User: What surface does this minibinder cover on its target, a putative restriction endonuclease domain-containing protein from Rotaria sp. Silwood1?

Target: MADLGFFQGKRVELIEGEIIEMSPMNKPHAVAISLANNVLRKFFKEGFDVRSQLPMSFSKINEPEPDIAIVKGEIRDFIKSHPKTAELIVEVSDMTLRYDREQKASLYAKNKIKDYWILNLKDRRLEVYRRPIKDDTMFYGFGYAERLILTEEDTVSPLVKPDAEIAVADLLP

Starting binder: QIKRYKLTEEELELVQKVKEESYKFLEDFFSGKGPSDISEEEQEKAERILRDFKALKLVIVIEKKKKEQ

Backbone model:
């Protein structure tokens, strides 16, 4: 059965009981995801699955497709079902920054994602969100208690791999 | 660039049911098998089931776009 091309480029996510339609990726966004994915794969090898735009199954009403998700396990572990959590989620943001900061951050915090990054292409910064907390002012009632803004001069270490010092400049195209 | 589509109660129930049944089916179908024990044919069936769920979401979006016109 061929599913070639018919659904290619179509991006729909089930989020908190709504369907979210995203425009197809433009070339700068797609390149940025690929570059960041390649950099992260240098640090996350055996024991981790570095996933790009693949579904996560948080609940019956949540199946987002993060640009990059780092999950404990091997690729074949997820043939039967999508991962229910991640050690790190990265959203590559160009024209969707408000959505990534407000709605996606709240979603990931609600689902207990401890380490959430926004790779801000427009401002050339890495935004790091940590410590999920209940926060009734946020879109889905949860947010992050910690927010760091890093520039190209900084390094970042994932919570799950604190010995990995990743140059922020290497994550940006 | 981002569009949000609220679901009717009926649409949400359908989406939740299809998602839950798809994952339940896959868990039951592969019960007792490790990742290396899964044949190419079985992998193709699992991929089709998950693809059918994505297709349902797209059909709902298409129908909602028709109503917006």
């Amino acid at each position: 059965m061929a599913d070639l091309g018919f659904f290619q480029g179509k991006r729909v996510e089930l989020i908190e009981g709504e369907i979210i339609e995203m425009s197809p990726m433009n070339k700068p966004h797609a390149v940025a995801i690929s570059l960041a994915n390649n950099v992260l794969r240098k640090f996350f090898k055996e024991g981790f699955d570095v996933r790009s735009q693949l579904p996560m199954s948080f609940s019956k009403i949540n199946e987002p497709e993060p640009d990059i998700a780092i999950v404990k396990g091997e690729i074949r572990d997820f043939i039967k079902s999508h991962p229910k959590t991640a050690e790190l989620i990265v959203e590559v943001s160009d024209m969707t920054l408000r959505y990534d900061r407000e709605q996606k951050a709240s979603l990931y915090a609600k689902n207990k994602i401890k380490d959430y990054w926004i790779l801000n292409l427009k401002d050339r910064r890495l935004e790091v969100y940590r410590r999920p907390i209940k926060d009734d002012t946020m879109f889905y009632g949860f947010g992050y208690a910690e927010r760091l803004i890093l520039t190209e001069e900084d390094t970042v270490s994932p919570l799950v791999k604190p010995d990995a010092e990743i140059a922020v400049a290497d994550l940006l195209p | 660039q981002i569009k949000r589509y609220k679901l009717t109660e009926e649409e949400l129930e359908l989406v939740q049911k299809v998602k839950e049944e798809s994952y339940k089916f896959l868990e039951d179908f592969f019960s007792g098998k490790g990742p290396s024990d899964i044949s190419e044919e079985e992998q193709e069936k699992a991929e089709r089931i998950l693809r059918d769920f994505k297709a349902l979401k797209l059909v709902i979006v298409i129908e909602k776009k028709k109503k917006e016109q």

Advisor: Numbered along each chain, the binder's opening strand pairs with the target strand around Ile19 and Glu21. Its two helices cover target Phe7, Val12, Leu14 and the loops around Lys60 and Lys80. All structures and binding outcomes here are computed, not measured.

User: I'm considering Q16W, P35Q and R48F together. Worth it?

Advisor: Binder Gln16 touches target Ile61, Pro35 touches target Arg76, and Arg48 has no steady partner. Probably not: binding is predicted to fall. This candidate cannot be placed reliably, so the cause is unclear.

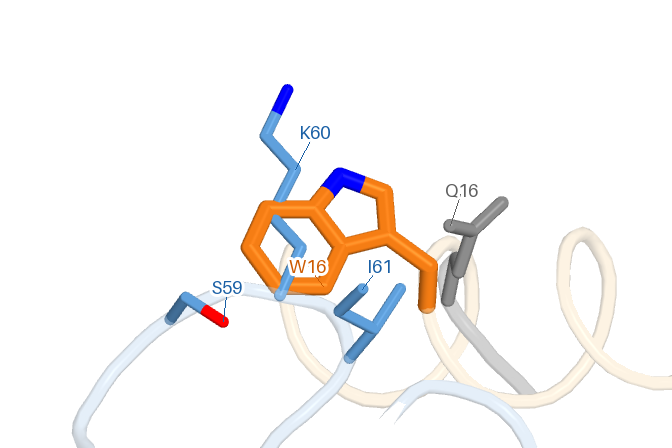
Q16W, overlaid on the earlier pose, near target Ser59, Lys60 and Ile61, with the old side chain gray, the new orange and the target blue. Only one of the repeated predictions is pictured each time, with dashes for its possible hydrogen bonds; the text goes by what most predictions agree on, which may be fewer bonds.

User: How do R4H, Y23E and F30Y look?

Advisor: Binder Arg4 pairs with target Glu18 and contacts Ile20, Gln103 and Phe139. Binder Tyr23 meets target Ser57, Glu63 and His82, while Phe30 meets target Lys80. Promising: predicted binding improves, making this the parent sequence.

His4 hydrogen-bonds to target Glu18 and Gln103, and Tyr30 adds packing on target Ile79. Glu23 bonds to target Ser57, though near the like-charged Glu63. The new contacts may outweigh that repulsion, but no mutation is isolated.

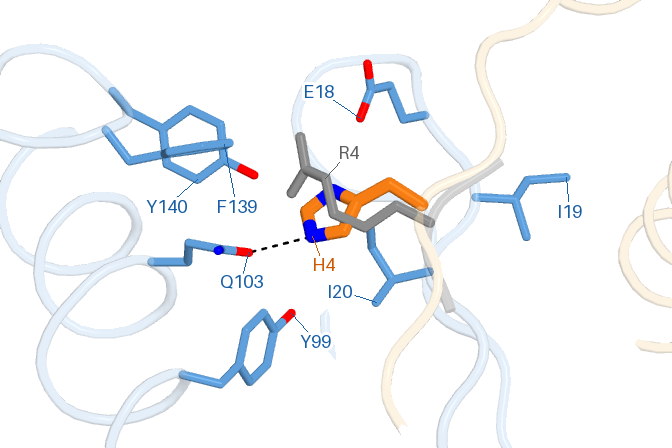
R4H beside target Glu18, Ile20, Gln103 and Phe139.

User: What do E20R, P35V and F53M do to affinity?

Advisor: Binder Glu20 forms a salt bridge with target Lys60, Pro35 touches target Arg76, and Phe53 rests on target Glu63. They sharply reduce predicted affinity, leaving no dependable pose. Arginine facing lysine could turn attraction into repulsion, though the other mutations may contribute.

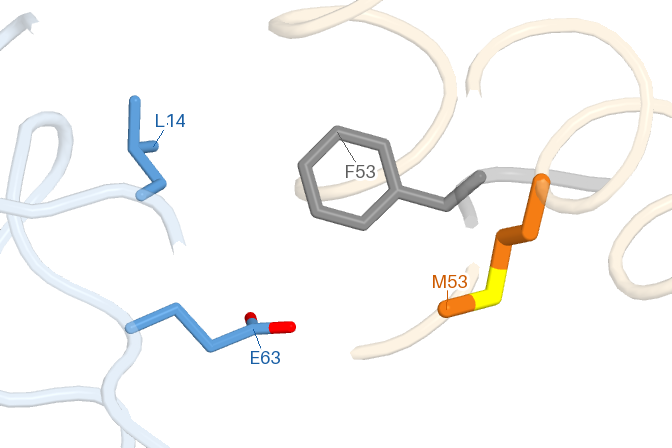
F53M, overlaid on the earlier pose, near target Leu14 and Glu63.

User: How does K19H, L58Q, V61A compare with the parent sequence?

Advisor: Binder Lys19 bonds to target Ser57, Ser59 and Glu63 and touches Leu14. Binder Leu58 covers target Phe7, Lys10 and Val12, and Val61 touches target Ile19. The candidate falls far short in predicted affinity, and its placement is uncertain. Histidine lacks lysine's reach and dependable charge, while the other mutations probably weaken hydrophobic packing.

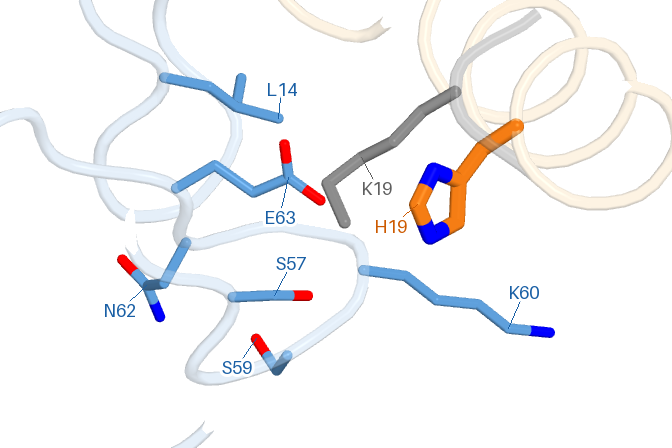
K19H near target Ser57, Ser59 and Glu63.

User: Are Y5F, F53L and K57M worth trying?

Advisor: Binder Tyr5 bonds to target Glu21 and the Ile19 backbone, Phe53 rests on target Glu63, and Lys57 lies over target Val12 and Ile19. Probably, yes: a gain is predicted, and this becomes the parent sequence.

Phe5 keeps the backbone bond, Leu53 keeps its partner, and Met57 spreads across target Val12, Glu13, Leu14 and Ile19. An uncharged chain plausibly suits this greasy patch better, although the three mutations share the credit.

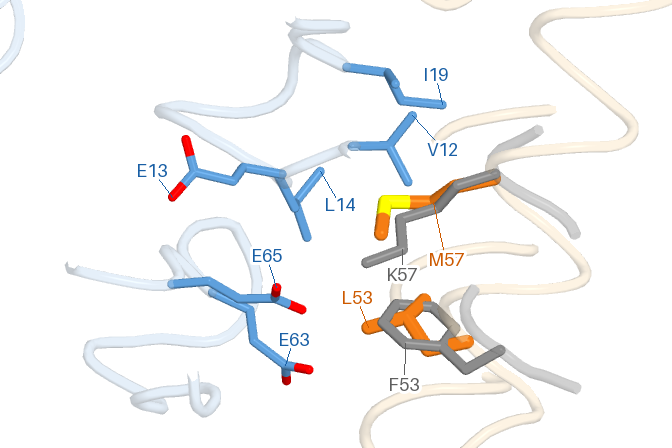
K57M and F53L with target Val12, Leu14, Ile19 and Glu63.

User: How about Q16V, E27S and I38V?

Advisor: Binder Gln16 lies against target Lys60 and Ile61, Glu27 grazes target Lys80 and Ser81, and Ile38 has no lasting contact. Unremarkable: predicted binding is about unchanged, so the parent sequence stays. Val16 retains only target Lys60, and neither Ser27 nor Val38 engages steadily.

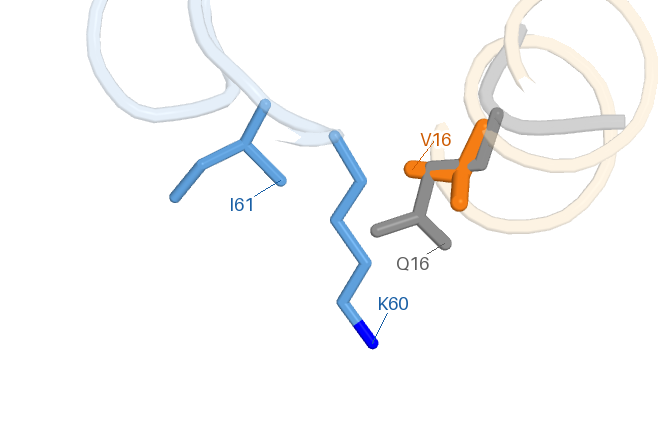
Q16V beside target Lys60 and Ile61.

User: What does I38V do alone?

Advisor: Binder Ile38 has no regular partner on the target. The mutation leaves predicted affinity essentially alone. Valine finds no partner either, so the missing methyl group probably matters little.

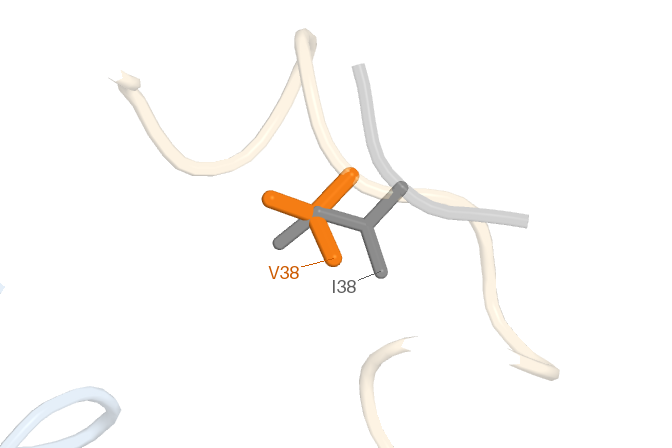
I38V, with no target residue close enough to draw.

User: How does Q16V, L26F, K54E measure up?

Advisor: Binder Gln16 meets target Lys60 and Ile61, and Leu26 brushes target Lys80. Binder Lys54 lies on target Phe7 and Val12 and pairs with Glu65. The candidate trails far behind in predicted binding.

Val16 keeps target Lys60, but Phe26 and Glu54 make no steady contact, and binder Lys19 and Glu23 lose their bonds to target Ser57. Reversing the charge near target Glu65 is a likely cause, though untested alone.

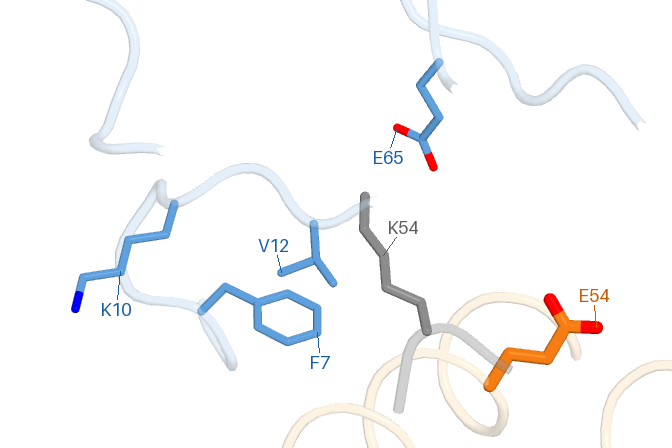
K54E near target Phe7, Lys10, Val12 and Glu65.

User: Is E27S worthwhile by itself?

Advisor: Binder Glu27 only skims target Lys80 and Ser81. Probably not: binding is predicted to drop. Serine still grazes target Lys80. The contacts explain little, especially as this mutation is tolerated alongside Q16V and I38V.

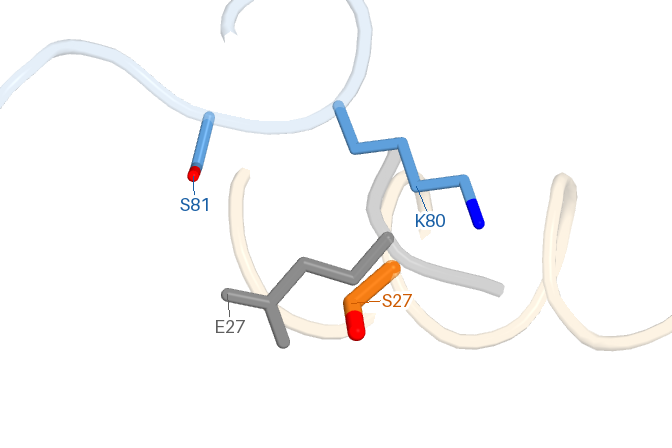
E27S near target Lys80 and Ser81.

User: How does K6P look?

Advisor: Binder Lys6, in the loop after the strand, rests on target Glu18. Unremarkable, with predicted binding much the same. Proline hardly reaches target Glu18, but binder His4 regains a hydrogen bond there, perhaps compensating.

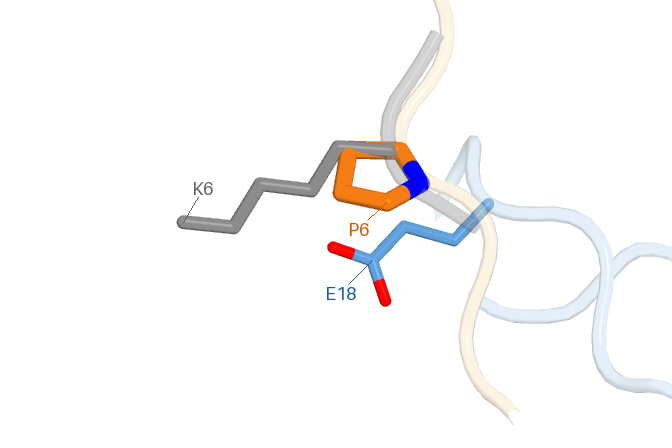
K6P beside target Glu18.

User: What do K3Q, K33W and R51D do?

Advisor: Binder Lys3 pairs backbones with target Glu21, Lys33 brushes target Lys80, and Arg51 lies across target Leu4 and Phe7. They lower predicted affinity. Gln3 preserves the pairing, while Trp33 and Asp51 have no stable contacts. Aspartate may be too short and polar to cover those hydrophobic residues.

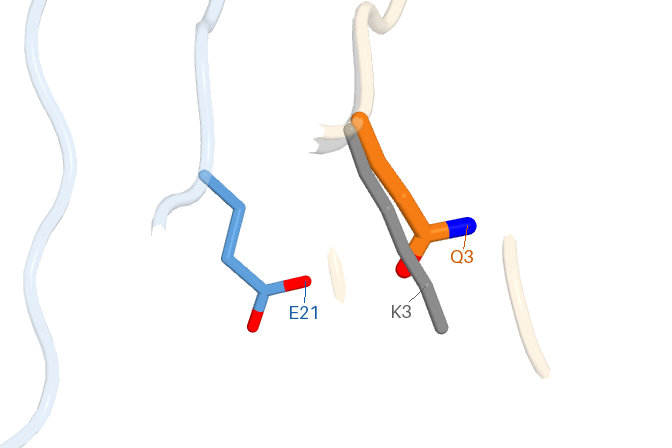
K3Q beside target Glu21.

User: How does K19Y, L26S, M57Q compare?

Advisor: Binder Lys19 engages target Ser57, Lys60 and Glu63, Leu26 grazes target Lys80, and Met57 covers the target's Val12 patch. Predicted affinity falls well below the parent sequence's, and no trustworthy pose emerges. Losing a salt bridge and putting a polar group on that patch could both hurt.

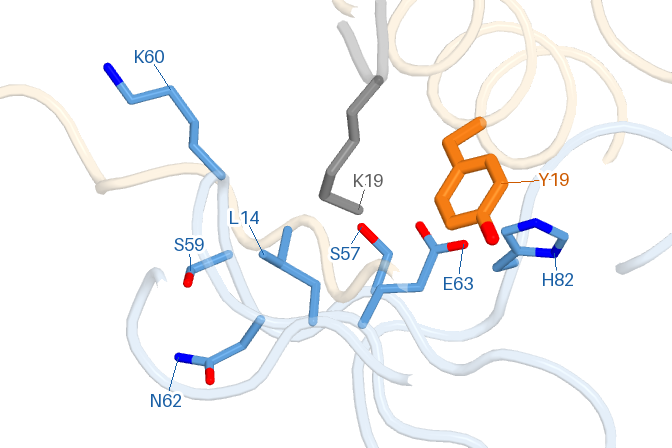
K19Y, overlaid on the earlier pose, near target Ser57, Lys60 and Glu63.

User: I62L: worth it?

Advisor: Binder Ile62 touches target Phe6. Not for binding: no real change is expected. Leucine lets that contact lapse, suggesting it contributes little.

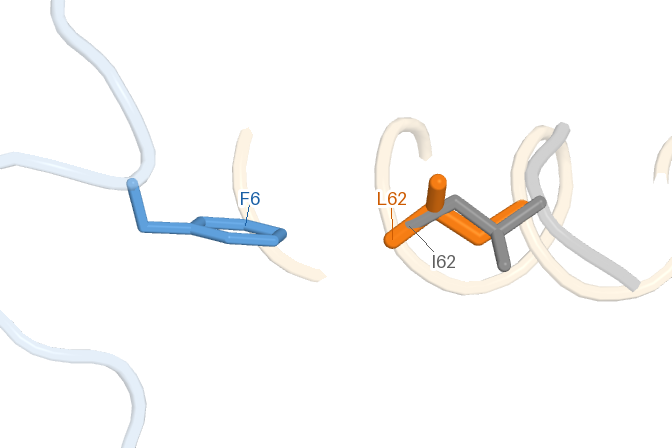
I62L near target Phe6.

User: How does E27G look?

Advisor: Binder Glu27 sits in the first helix, just reaching target Lys80 and Ser81. Poor: modelled binding deteriorates. Glycine still skims target Lys80, and binder Leu58 loses target Phe6. Glycine and serine both remove a negative charge and favor helices less, which might explain their individual losses, though not serine's tolerance in combination.

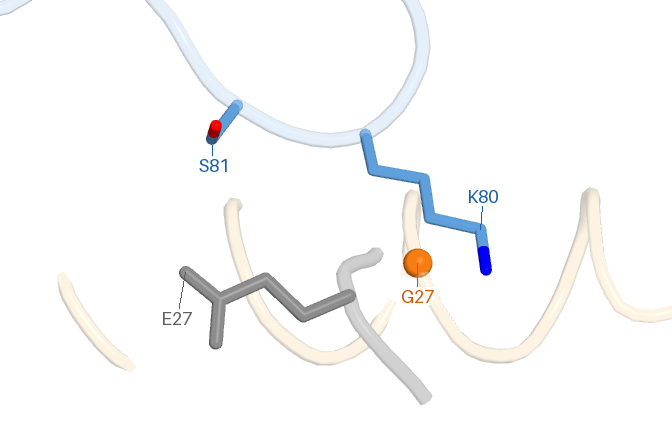
E27G near target Lys80 and Ser81.

User: What is the effect of I2V, I62F and K65R?

Advisor: Binder Ile2 nestles against target Met22, Thr96 and Tyr99, Ile62 touches target Phe6, and Lys65 pairs with target Glu21. They reduce predicted affinity. Val2 and Arg65 keep their partners, but Phe62 does not, and binder Arg51 and Leu58 lose contacts on the target helix around Phe6. Looser packing there may be responsible.

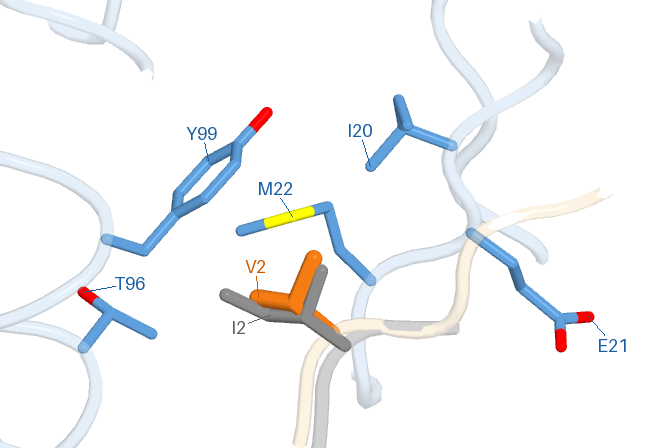
I2V among target Met22, Thr96 and Tyr99.

User: How does L50M compare with the parent sequence?

Advisor: Binder Leu50 makes glancing contact with target His82. The candidate outperforms it in predicted affinity and is carried forward. Met50 brushes target Ile79 instead. Its flexible chain may fit better, but so light a contact does not explain the gain.

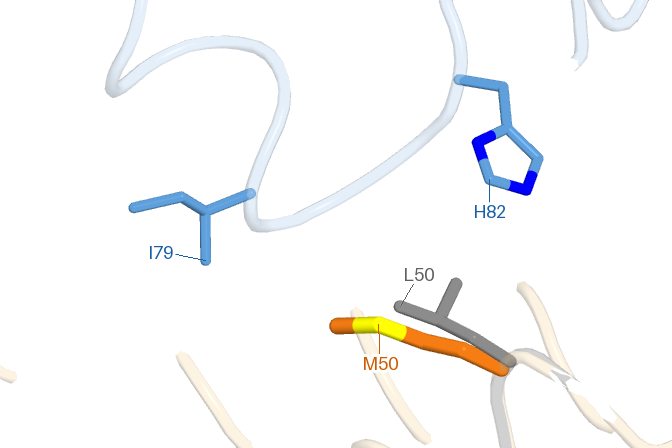
L50M near target Ile79 and His82.

User: Which design is best overall, and what does this target want?

Advisor: The best combines R4H, Y5F, Y23E, F30Y, L50M, F53L and K57M, with a confidently modelled interface and far better predicted binding than the start.

Final binder: QIKHFKLTEEELELVQKVKEESEKFLEDFYSGKGPSDISEEEQEKAERIMRDLKALMLVIVIEKKKKEQ

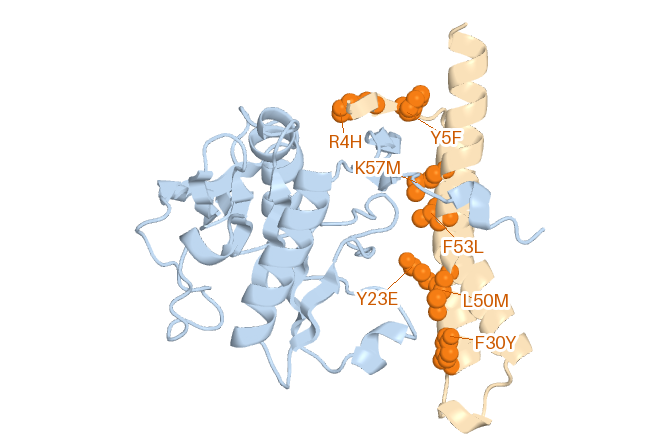
The final complex, with the target pale blue, the binder pale orange and side chains that differ from the start as orange spheres.

The predictions favor a binder strand whose positions 1, 3 and 5 pair backbones with target Ser23, Glu21 and Ile19, with Ile2 packed against target Met22 and Tyr99. They favor nonpolar side chains at binder 57, 58 and 61 over target Phe7, Val12, Leu14 and Ile19. Long, positive side chains suit binder 51 and 54, where their carbon stretches cover target Phe7.

Charges are best matched: binder Lys19 with target Glu63, Glu20 with target Lys60, and Lys65 with target Glu21. Methionine is preferred to leucine at binder 50, while positions 6, 38 and 62 tolerate some change.

The predictions discourage serine or glycine alone at binder 27. On evidence from combined mutations only, they also discourage replacing Lys19, reversing charges at 20, 51 or 54, and placing glutamine at 57 or 58.